# Side-chain replacements in a nanobody designed against RelE

The target was the bacterial addiction module toxin RelE.

Target sequence: MYRIEYGKQAIKALRKMPKNMRHRIMEKVNTLASAPFYAANVKKLSGSENVYRLRVADWRIVYIVEDDRLLISIVKIDARGGVYK

Starting nanobody, numbered sequentially along the chain: EVQLVESGGGLVEAGGSLRLSCVASGLASSLKTMAWFRQVPGQEREFVSHILPDVDFTYYADSVKGRFTISRDNAKNAMYLQMNELKPDDTAVYYCAADRKPVMFGSVTNNAEFWGQGTQVTVSS

Computed backbone of the complex, before any changes:
Amino acid sequence: MYRIEYGKQAIKALRKMPKNMRHRIMEKVNTLASAPFYAANVKKLSGSENVYRLRVADWRIVYIVEDDRLLISIVKIDARGGVYK
Amino acid sequence: EVQLVESGGGLVEAGGSLRLSCVASGLASSLKTMAWFRQVPGQEREFVSHILPDVDFTYYADSVKGRFTISRDNAKNAMYLQMNELKPDDTAVYYCAADRKPVMFGSVTNNAEFWGQGTQVTVSS
């Protein structure tokens, strides 16, 4: 139901990672379109308005849910500890 | 303004193949996502496939996985849908869609920024 947009940092990170991991992350992100809040491996970030984190293996995907616009913005994709920079 | 023109539809026997084309004009190099949708009259548009060339990512609806292949020719600002092993259930009007943002379309959403006029695909038994 939600439209999912990727930000510039997220696209840059996706381009740099191994292709198999890129595809795995993007397929998991697609599942957020129907269930952005309570999916497995999703956590709301404290002290923020509608910012969530999805974990896929060693990668963390930070996204914003704008419920009034039915929009999910993927704002950051990083490896845990920065190992894949 | 971006304009999308589909071609390649037609009548084909079950088990056959067709190749659809979508040519983008205007500011077509600014397109970050291109997609195919299809619609049977009286039903909602159904997502078929999309491609995000900047990240070399393609995605397919379960009903067409393994049978359909989406591709992009950036030099021609064209997108293709190779449809193999066609079934009568694939009969629909096929629409090209595009967006200037890198987006993932949900299976029930059709909120793409630009749309073509559609091309009919009819699969006979």
């Amino acid at each position: 139901m939600y439209r999912i947009e990727y930000g510039k940092q997220a696209i840059k990170a996706l381009r740099k990672m191994p292709k198999n991991m890129r595809h795995r992350i993007m397929e998991k992100v697609n599942t957020l379109a129907s269930a952005p809040f309570y999916a497995a491996n999703v956590k709301k970030l404290s002290g923020s308005e509608n910012v969530y984190r999805l974990r896929v293996a060693d990668w963390r995907i930070v996204y914003i849910v704008e419920d009034d616009r039915l929009l999910i913005s993927i704002v950051k994709i990083d490896a845990r500890g920065g190992v894949y920079k | 303004e971006v304009q999308l023109v589909e071609s390649g539809g037609g009548l084909v026997e079950a088990g056959g193949s067709l190749r659809l084309s979508c040519v983008a004009s205007g500011l077509a190099s600014s397109l970050k996502t291109m997609a195919w949708f299809r619609q049977v009259p009286g039903q909602e548009r159904e997502f078929v496939s999309h491609i995000l060339p900047d990240v070399d990512f393609t995605y397919y609806a379960d009903s067409v996985k393994g049978r359909f292949t989406i591709s992009r020719d950036n030099a021609k600002n064209a997108m293709y849908l190779q449809m193999n092993e066609l079934k009568p259930d694939d009969t629909a009007v096929y629409y090209c869609a595009a967006d200037r943002k890198p987006v993932m379309f949900g299976s029930v959403t059709n909120n793409a920024e630009f749309w073509g006029q559609g091309t009919q695909v009819t699969v006979s038994s």

All structures and effects on binding described here were computed, and none was measured.

## 1. Positions 102 and 111

Two CDR3 replacements were combined, proline 102 to alanine and asparagine 111 to lysine. Pro102 had lain against the target's Tyr6 and Ile11, sharing a backbone hydrogen bond with Tyr6, while Asn111 rested on target Arg3.

The resulting binder was predicted to grip RelE more firmly than the starting design, and it became the current lead. Ala102 kept the backbone bond and the Ile11 contact, and Lys111 formed a backbone hydrogen bond with Arg3. That bond may have helped, but the two contributions could not be separated.

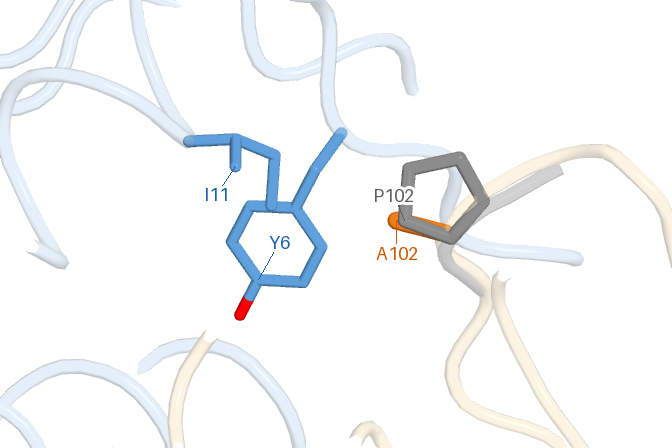
Proline 102 to alanine beside Tyr6 and Ile11, with the old side chain in gray, the new one in orange and target residues in blue. Only one of the repeated predictions is pictured each time, with dashes for its possible hydrogen bonds; the text counts only contacts that most of the models share.

## 2. Position 57

In CDR2, phenylalanine 57 was changed to tryptophan. The phenyl ring had covered His23, Met26 and Glu27 on a target helix.

The replacement made predicted binding stronger and was carried forward. Trp57 lay on Met26 and Glu27, so the gain involved no new partners. The broader indole ring may simply have covered this part of the helix more effectively.

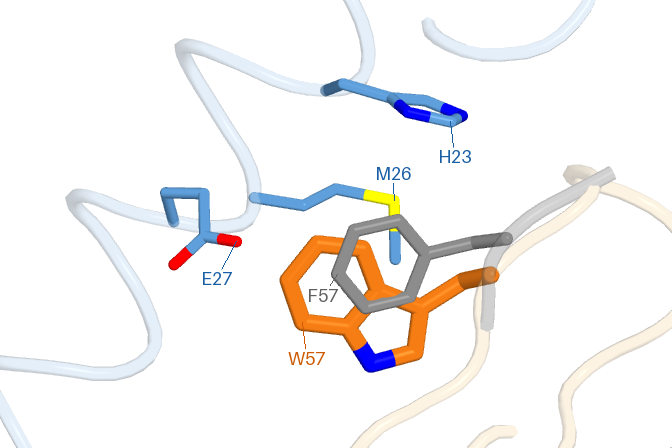
Phenylalanine 57 to tryptophan, with target His23, Met26 and Glu27.

## 3. Position 104

This mutant changed methionine 104 to threonine in CDR3. Besides pairing its backbone with target Ile4, Met104 had reached among Ile4, Tyr6, Met26 and Asn30, between strand and helix.

The binder's modelled hold loosened, and the current lead was retained. Thr104 preserved the backbone bond but lost the side-chain packing, despite new contacts elsewhere with target Arg15 and Glu5. In this setting, a short, branched residue apparently could not fill the space that methionine had occupied.

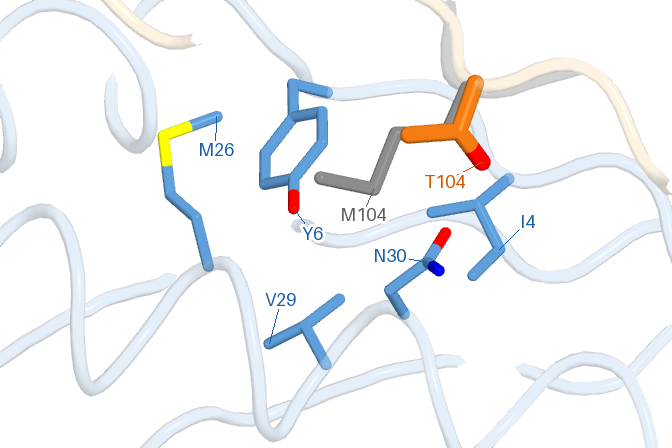
Methionine 104 to threonine, with target Ile4, Tyr6, Met26, Val29 and Asn30.

## 4. Positions 59 and 101

Tyrosine 59 to aspartate in CDR2 was paired with lysine 101 to histidine in CDR3. Tyr59 had packed against and hydrogen-bonded to target Asn30, and Lys101 had formed a salt bridge with target Glu5.

The computed effect on binding was highly unfavorable, and the mutant was dropped. Asp59 made no lasting contact, while His101, shorter than lysine and usually uncharged, touched Glu5 without a salt bridge. Binder Asp56 and Met104 also lost contacts. Either replacement could have contributed to the decline.

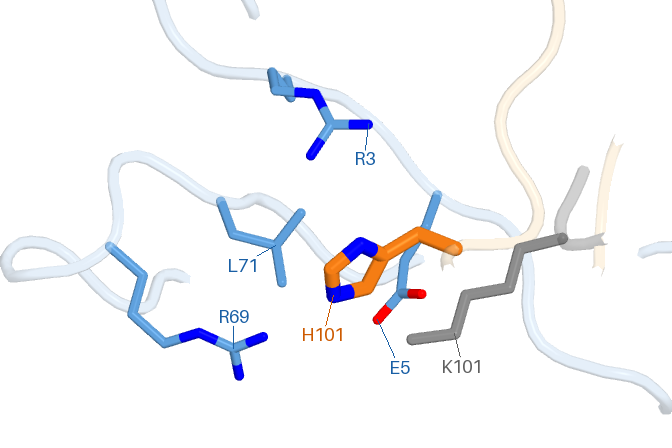
Lysine 101 to histidine, with target Arg3, Glu5, Arg69 and Leu71.

## 5. Positions 55 and 108

The replacements were valine 55 to isoleucine in CDR2 and valine 108 to isoleucine in CDR3. Val55 had occupied a hydrophobic patch formed by target Ile11, Leu14 and Met26, and Val108 had touched target Met1.

The modelled complex seemed more loosely bound, so neither was kept. Ile108 still met Met1, and Ile55 added packing against Arg15 and a backbone hydrogen bond with Arg22. These contacts did not explain the loss, although a larger side chain might have strained an already close fit.

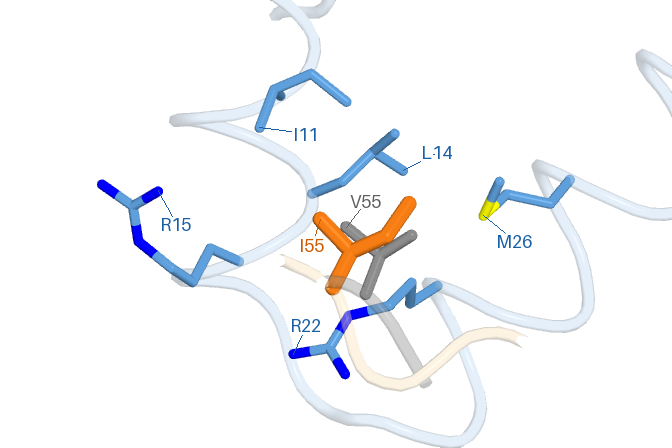
Valine 55 to isoleucine, with target Ile11, Leu14, Arg15, Arg22 and Met26.

## 6. Position 109

Here threonine 109 was changed to glycine, removing a CDR3 side chain that had leaned on target Arg3.

For predicted binding this was likely a wash, and the current lead stood. Gly109 had no persistent partner, which suggested that the threonine contact had contributed little.

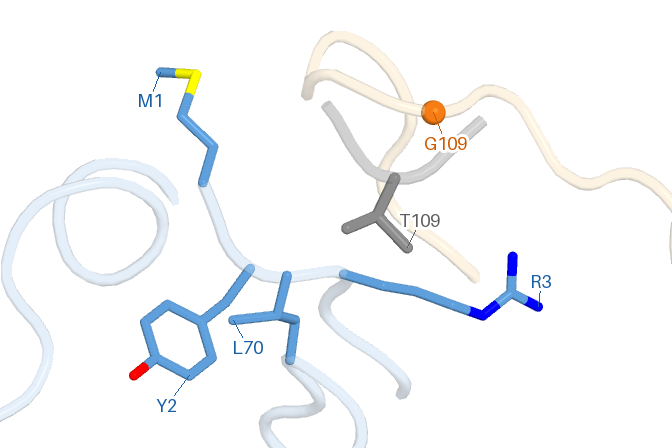
Threonine 109 to glycine, with target Met1, Tyr2, Arg3 and Leu70.

## 7. Positions 54 and 102

Aspartate 54 to threonine in CDR2 accompanied alanine 102 to glycine. Asp54 had only grazed target Arg15, whereas Ala102 had touched target Ile11 and paired its backbone with Tyr6.

This yielded a binder expected to grip far less firmly than the current lead, and it was discarded. Thr54 packed against Arg15, Gly102 kept only the backbone bond, and binder Tyr59 lost its hydrogen bond to Asn30. Plausible causes included the missing methyl group beside Ile11, a more flexible loop and the loss of negative charge near Arg15.

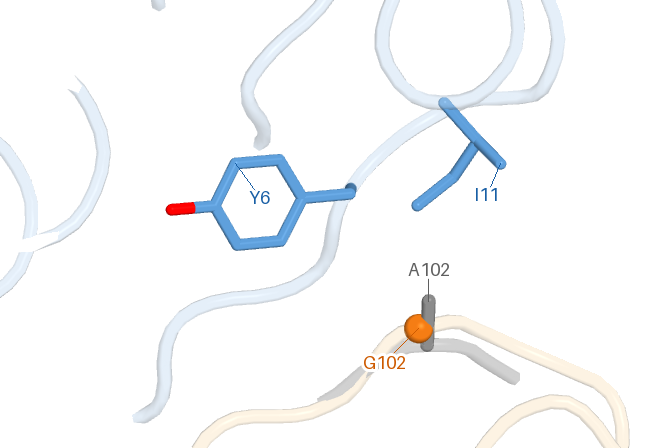
Alanine 102 to glycine, with target Tyr6 and Ile11.

## 8. Positions 101 and 104

Lysine 101 to arginine was combined with methionine 104 to threonine. Lys101 had been salt-bridged to target Glu5, and Met104 had packed between the target's strand and helix.

The pair made computed binding weaker and was not adopted. Thr104 again kept only its backbone bond. Arg101 touched Glu5 without a salt bridge and sat near the like-charged target Arg3, which lost its contacts with binder Asp99 and Val103. Since threonine alone had produced a similar predicted decline, any added cost of arginine was uncertain.

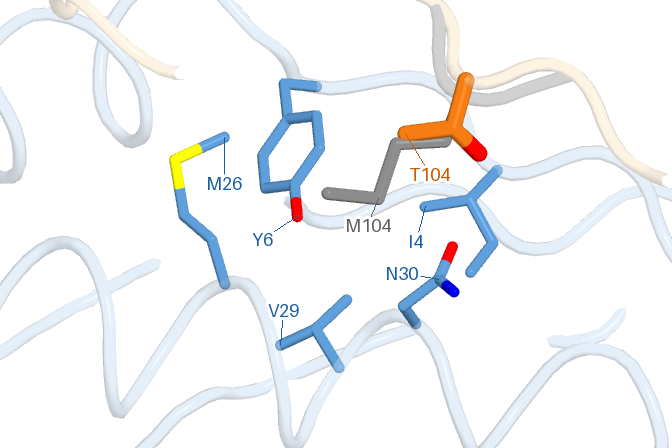
Methionine 104 to threonine, shown with target Ile4, Tyr6, Met26, Val29 and Asn30.

## 9. Positions 55 and 57

This mutant carried valine 55 to serine and tryptophan 57 to aspartate. Val55 had contacted target Ile11, Leu14 and Met26, and Trp57 had covered Met26 and Glu27.

The predicted hold loosened drastically, leaving the current lead in place. The binder could not be positioned reliably, so no new contacts could be assigned. Putting small polar residues at both positions presumably stripped the hydrophobic cover from Met26, and aspartate may also have been repelled by Glu27.

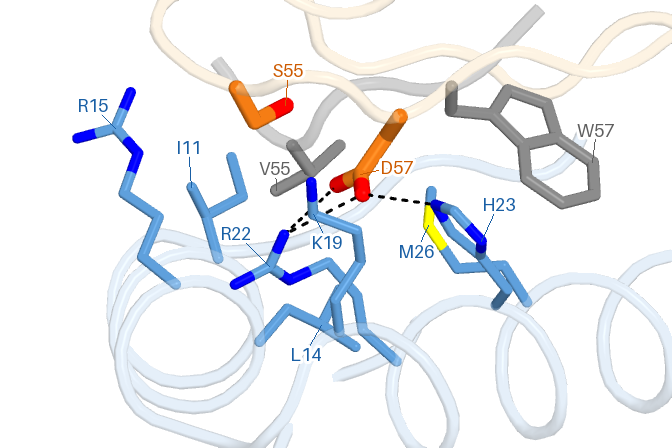
Tryptophan 57 to aspartate and valine 55 to serine, with target Ile11, Leu14, Arg15, Lys19, Arg22, His23 and Met26.

## 10. Positions 55 and 103

Valine 55 to tryptophan was introduced with valine 103 to lysine. The former valine had sat on the target's hydrophobic patch, and the latter, in CDR3, against target Arg3.

The predicted effect on binding was severely unfavorable, and the mutant was set aside. Again no dependable binding geometry emerged. Tryptophan may have been too bulky for the patch, or lysine may have been repelled by Arg3.

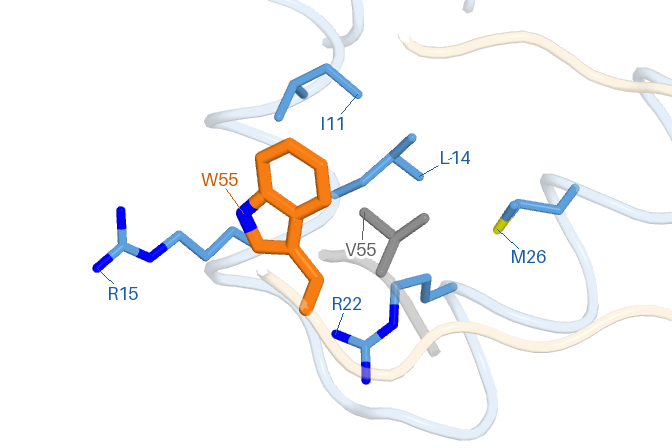
Valine 55 to tryptophan, with target Ile11, Leu14, Arg15, Arg22 and Met26.

## 11. Positions 28 and 99

The replacements were alanine 28 to threonine in CDR1 and aspartate 99 to alanine in CDR3. Ala28 had no regular target contact, while Asp99 had formed a salt bridge with target Arg3.

The computed complex seemed more loosely bound, and both were rejected. Neither new residue engaged RelE. Binder Lys111 lost its backbone bond to Arg3 and now presented a like charge to it, while binder Asp56 switched from Lys19 to Arg22. Removing the acid beside Arg3 was the likelier cause, though it was not tested alone.

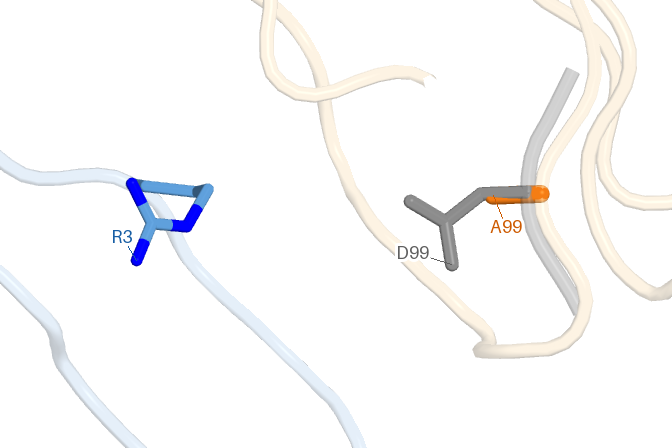
Aspartate 99 to alanine, with target Arg3.

## 12. Positions 52 and 54

Within CDR2, leucine 52 to isoleucine was paired with aspartate 54 to glutamate. The original residues had only brushed target Met26 and Arg15, respectively.

This was likely an improvement in modelled binding, and the mutant became the current lead. Ile52 remained marginal, but Glu54 packed against Ile11 and Arg15 and formed a salt bridge with Arg15. Its extra methylene probably brought the charge within reach, although a contribution from Ile52 could not be excluded.

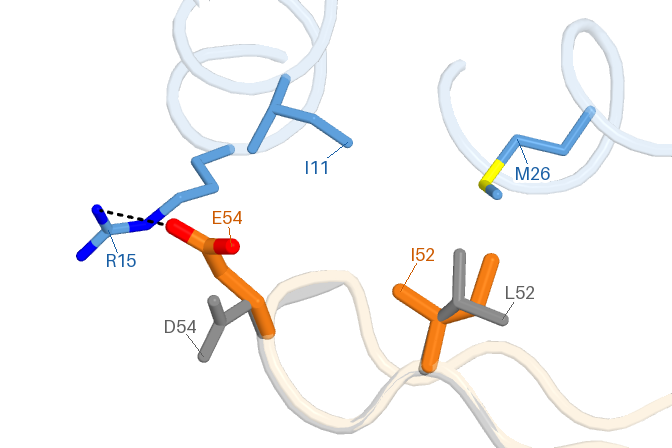
Aspartate 54 to glutamate and leucine 52 to isoleucine, with target Ile11, Arg15 and Met26.

## 13. Position 106

Glycine 106 was changed to tyrosine at a CDR3 position that had made no sustained contact with RelE.

The resulting binder was predicted to grip more firmly and took over as the current lead. Tyr106 packed against target Met1, Asn30 and Ala33 and hydrogen-bonded to Asn30, probably benefiting from a largely unused surface.

Neighboring contacts shifted as well. On the binder, Trp57 reached Asn30, Asn110 bonded to the Met1 backbone, and Asp56 exchanged Lys19 for Arg22. Tyr59 gave up its hydrogen bond to Asn30, and Val108 left Met1.

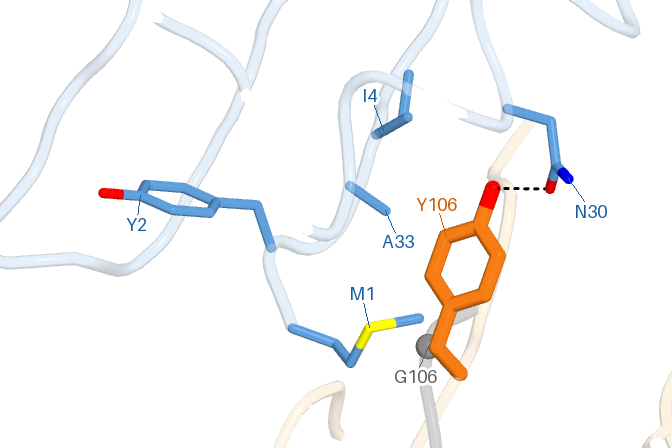
Glycine 106 to tyrosine, with target Met1, Tyr2, Ile4, Asn30 and Ala33.

## 14. Positions 55 and 106

Valine 55 to isoleucine was combined with tyrosine 106 to phenylalanine. Val55 had rested on target Ile11, Leu14 and Met26, and Tyr106 on Met1, Ala33 and its hydrogen-bond partner Asn30.

Together they made predicted binding much weaker and were abandoned. Ile55 again reached Arg15 and Arg22. Phe106 kept the ring's contacts and added Ile4 but lacked the hydrogen bond, and binder Trp57 and Tyr59 both left Asn30. The hydroxyl may have organized this region, but isoleucine had also appeared in mutant 5, so the cause remained ambiguous.

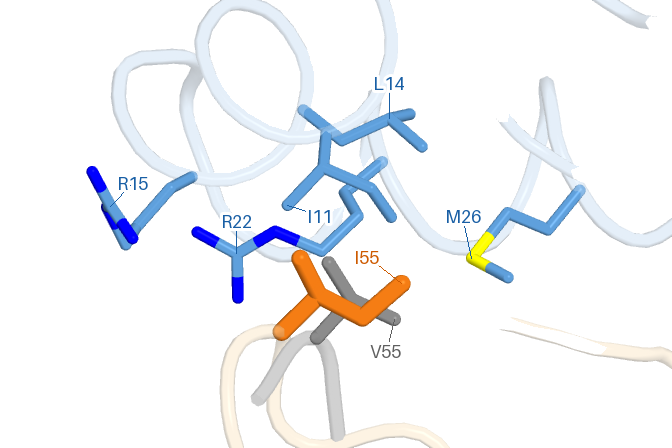
Valine 55 to isoleucine, shown with target Ile11, Leu14, Arg15, Arg22 and Met26.

## 15. Position 59

Tyrosine 59 to aspartate was examined alone. In the current lead, Tyr59 packed against target Asn30 without a hydrogen bond.

The computed hold loosened sharply, and tyrosine was retained. Asp59 did form a hydrogen bond with Asn30, but this apparently could not compensate for losing the ring and bringing a charge into the interface.

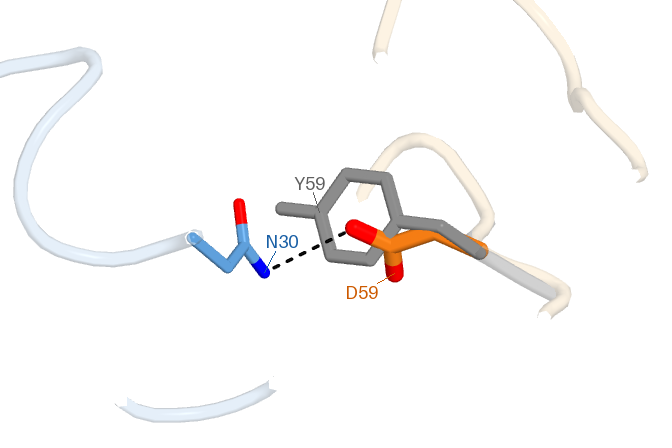
Tyrosine 59 to aspartate, with target Asn30.

## 16. Positions 53 and 104

Proline 53 to leucine in CDR2 accompanied methionine 104 to threonine. Pro53 had no stable target contact, while Met104 had packed among target Ile4, Tyr6, Met26 and Asn30.

The predicted effect on binding was about neutral, and the current lead remained. Leu53 did not engage RelE. Thr104 kept its backbone pairing and packing with Ile4, and added hydrogen bonds involving the backbone at Ile4 and Arg3. Binder Ile52 reached Tyr6, while Glu54 and Asp56 lost their salt bridges. These gains may have offset the losses, but it was unclear whether Leu53 or the newer lead made threonine tolerable.

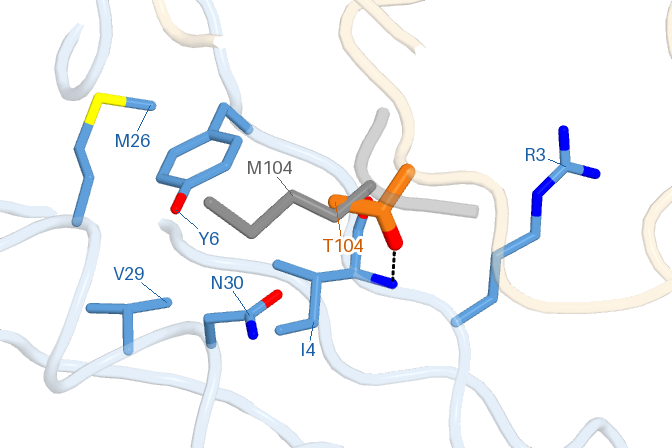
Methionine 104 to threonine, with target Arg3, Ile4, Tyr6, Met26, Val29 and Asn30.

## 17. Position 59

Tyrosine 59 was changed to serine, removing the ring that had lain against target Asn30.

The modelled complex seemed more loosely bound, and the replacement was not kept. Ser59 made no lasting contact, binder Trp57 left Asn30, and binder Asn110 lost Met1 and Arg3, although Val55 gained a backbone bond with Arg22. Together with the aspartate result, this suggested that the ring mattered more than hydrogen bonding, with negative charge possibly adding to the cost.

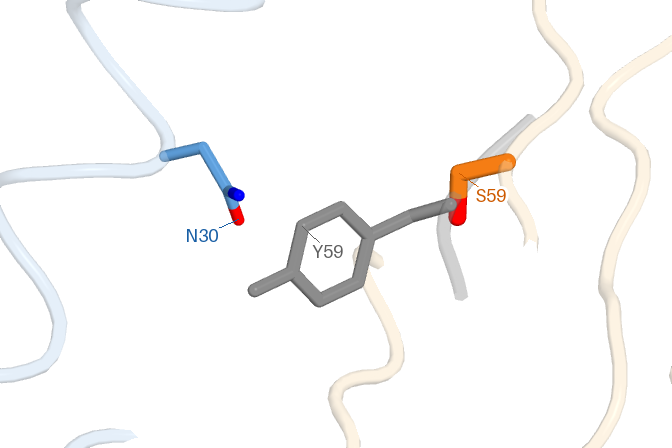
Tyrosine 59 to serine, with target Asn30.

## What the predictions favored against RelE

Mutant 13 was the best design overall, with a confidently modelled interface and much stronger predicted binding than the start. It carried Ile52, Glu54, Trp57, Ala102, Tyr106 and Lys111.

Final sequence: EVQLVESGGGLVEAGGSLRLSCVASGLASSLKTMAWFRQVPGQEREFVSHIIPEVDWTYYADSVKGRFTISRDNAKNAMYLQMNELKPDDTAVYYCAADRKAVMFYSVTNKAEFWGQGTQVTVSS

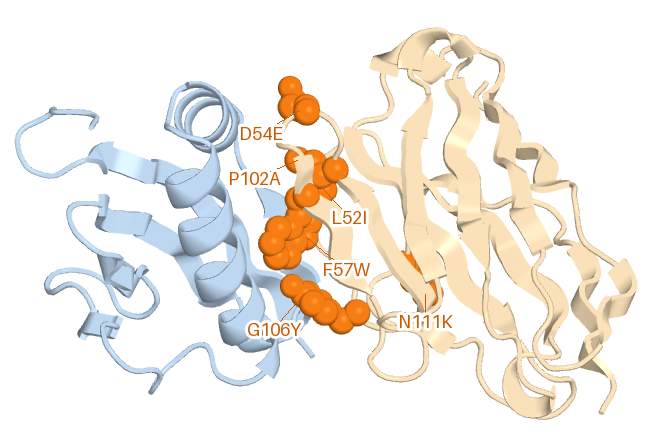
The final complex, with the target in pale blue, the binder in pale orange and side chains that differ from the start as orange spheres.

Along the target's N-terminal strand, the predictions favored backbone pairing of binder positions 102 and 104 with Tyr6 and Ile4. Alanine suited position 102, and methionine was the most dependable choice at 104, although threonine was tolerated in one combination. Complementary charges flanked this pairing, with binder Asp99 facing Arg3 and Lys101 facing Glu5.

On the helical surface, they favored a compact valine at binder position 55, acids at 54 and 56 that could reach Arg15 and Arg22, and aromatic rings at 57, 59 and 106 around Met26 and Asn30. The support for tryptophan at 57 and tyrosine at 59 and 106 was the most direct, because it came from single replacements.

The clearest thing to avoid was a small polar or acidic residue at 59. Combined replacements also argued against changing the size of Val55, placing aspartate at 57, glycine at 102 or phenylalanine at 106, and removing negative or adding positive charge beside target Arg3.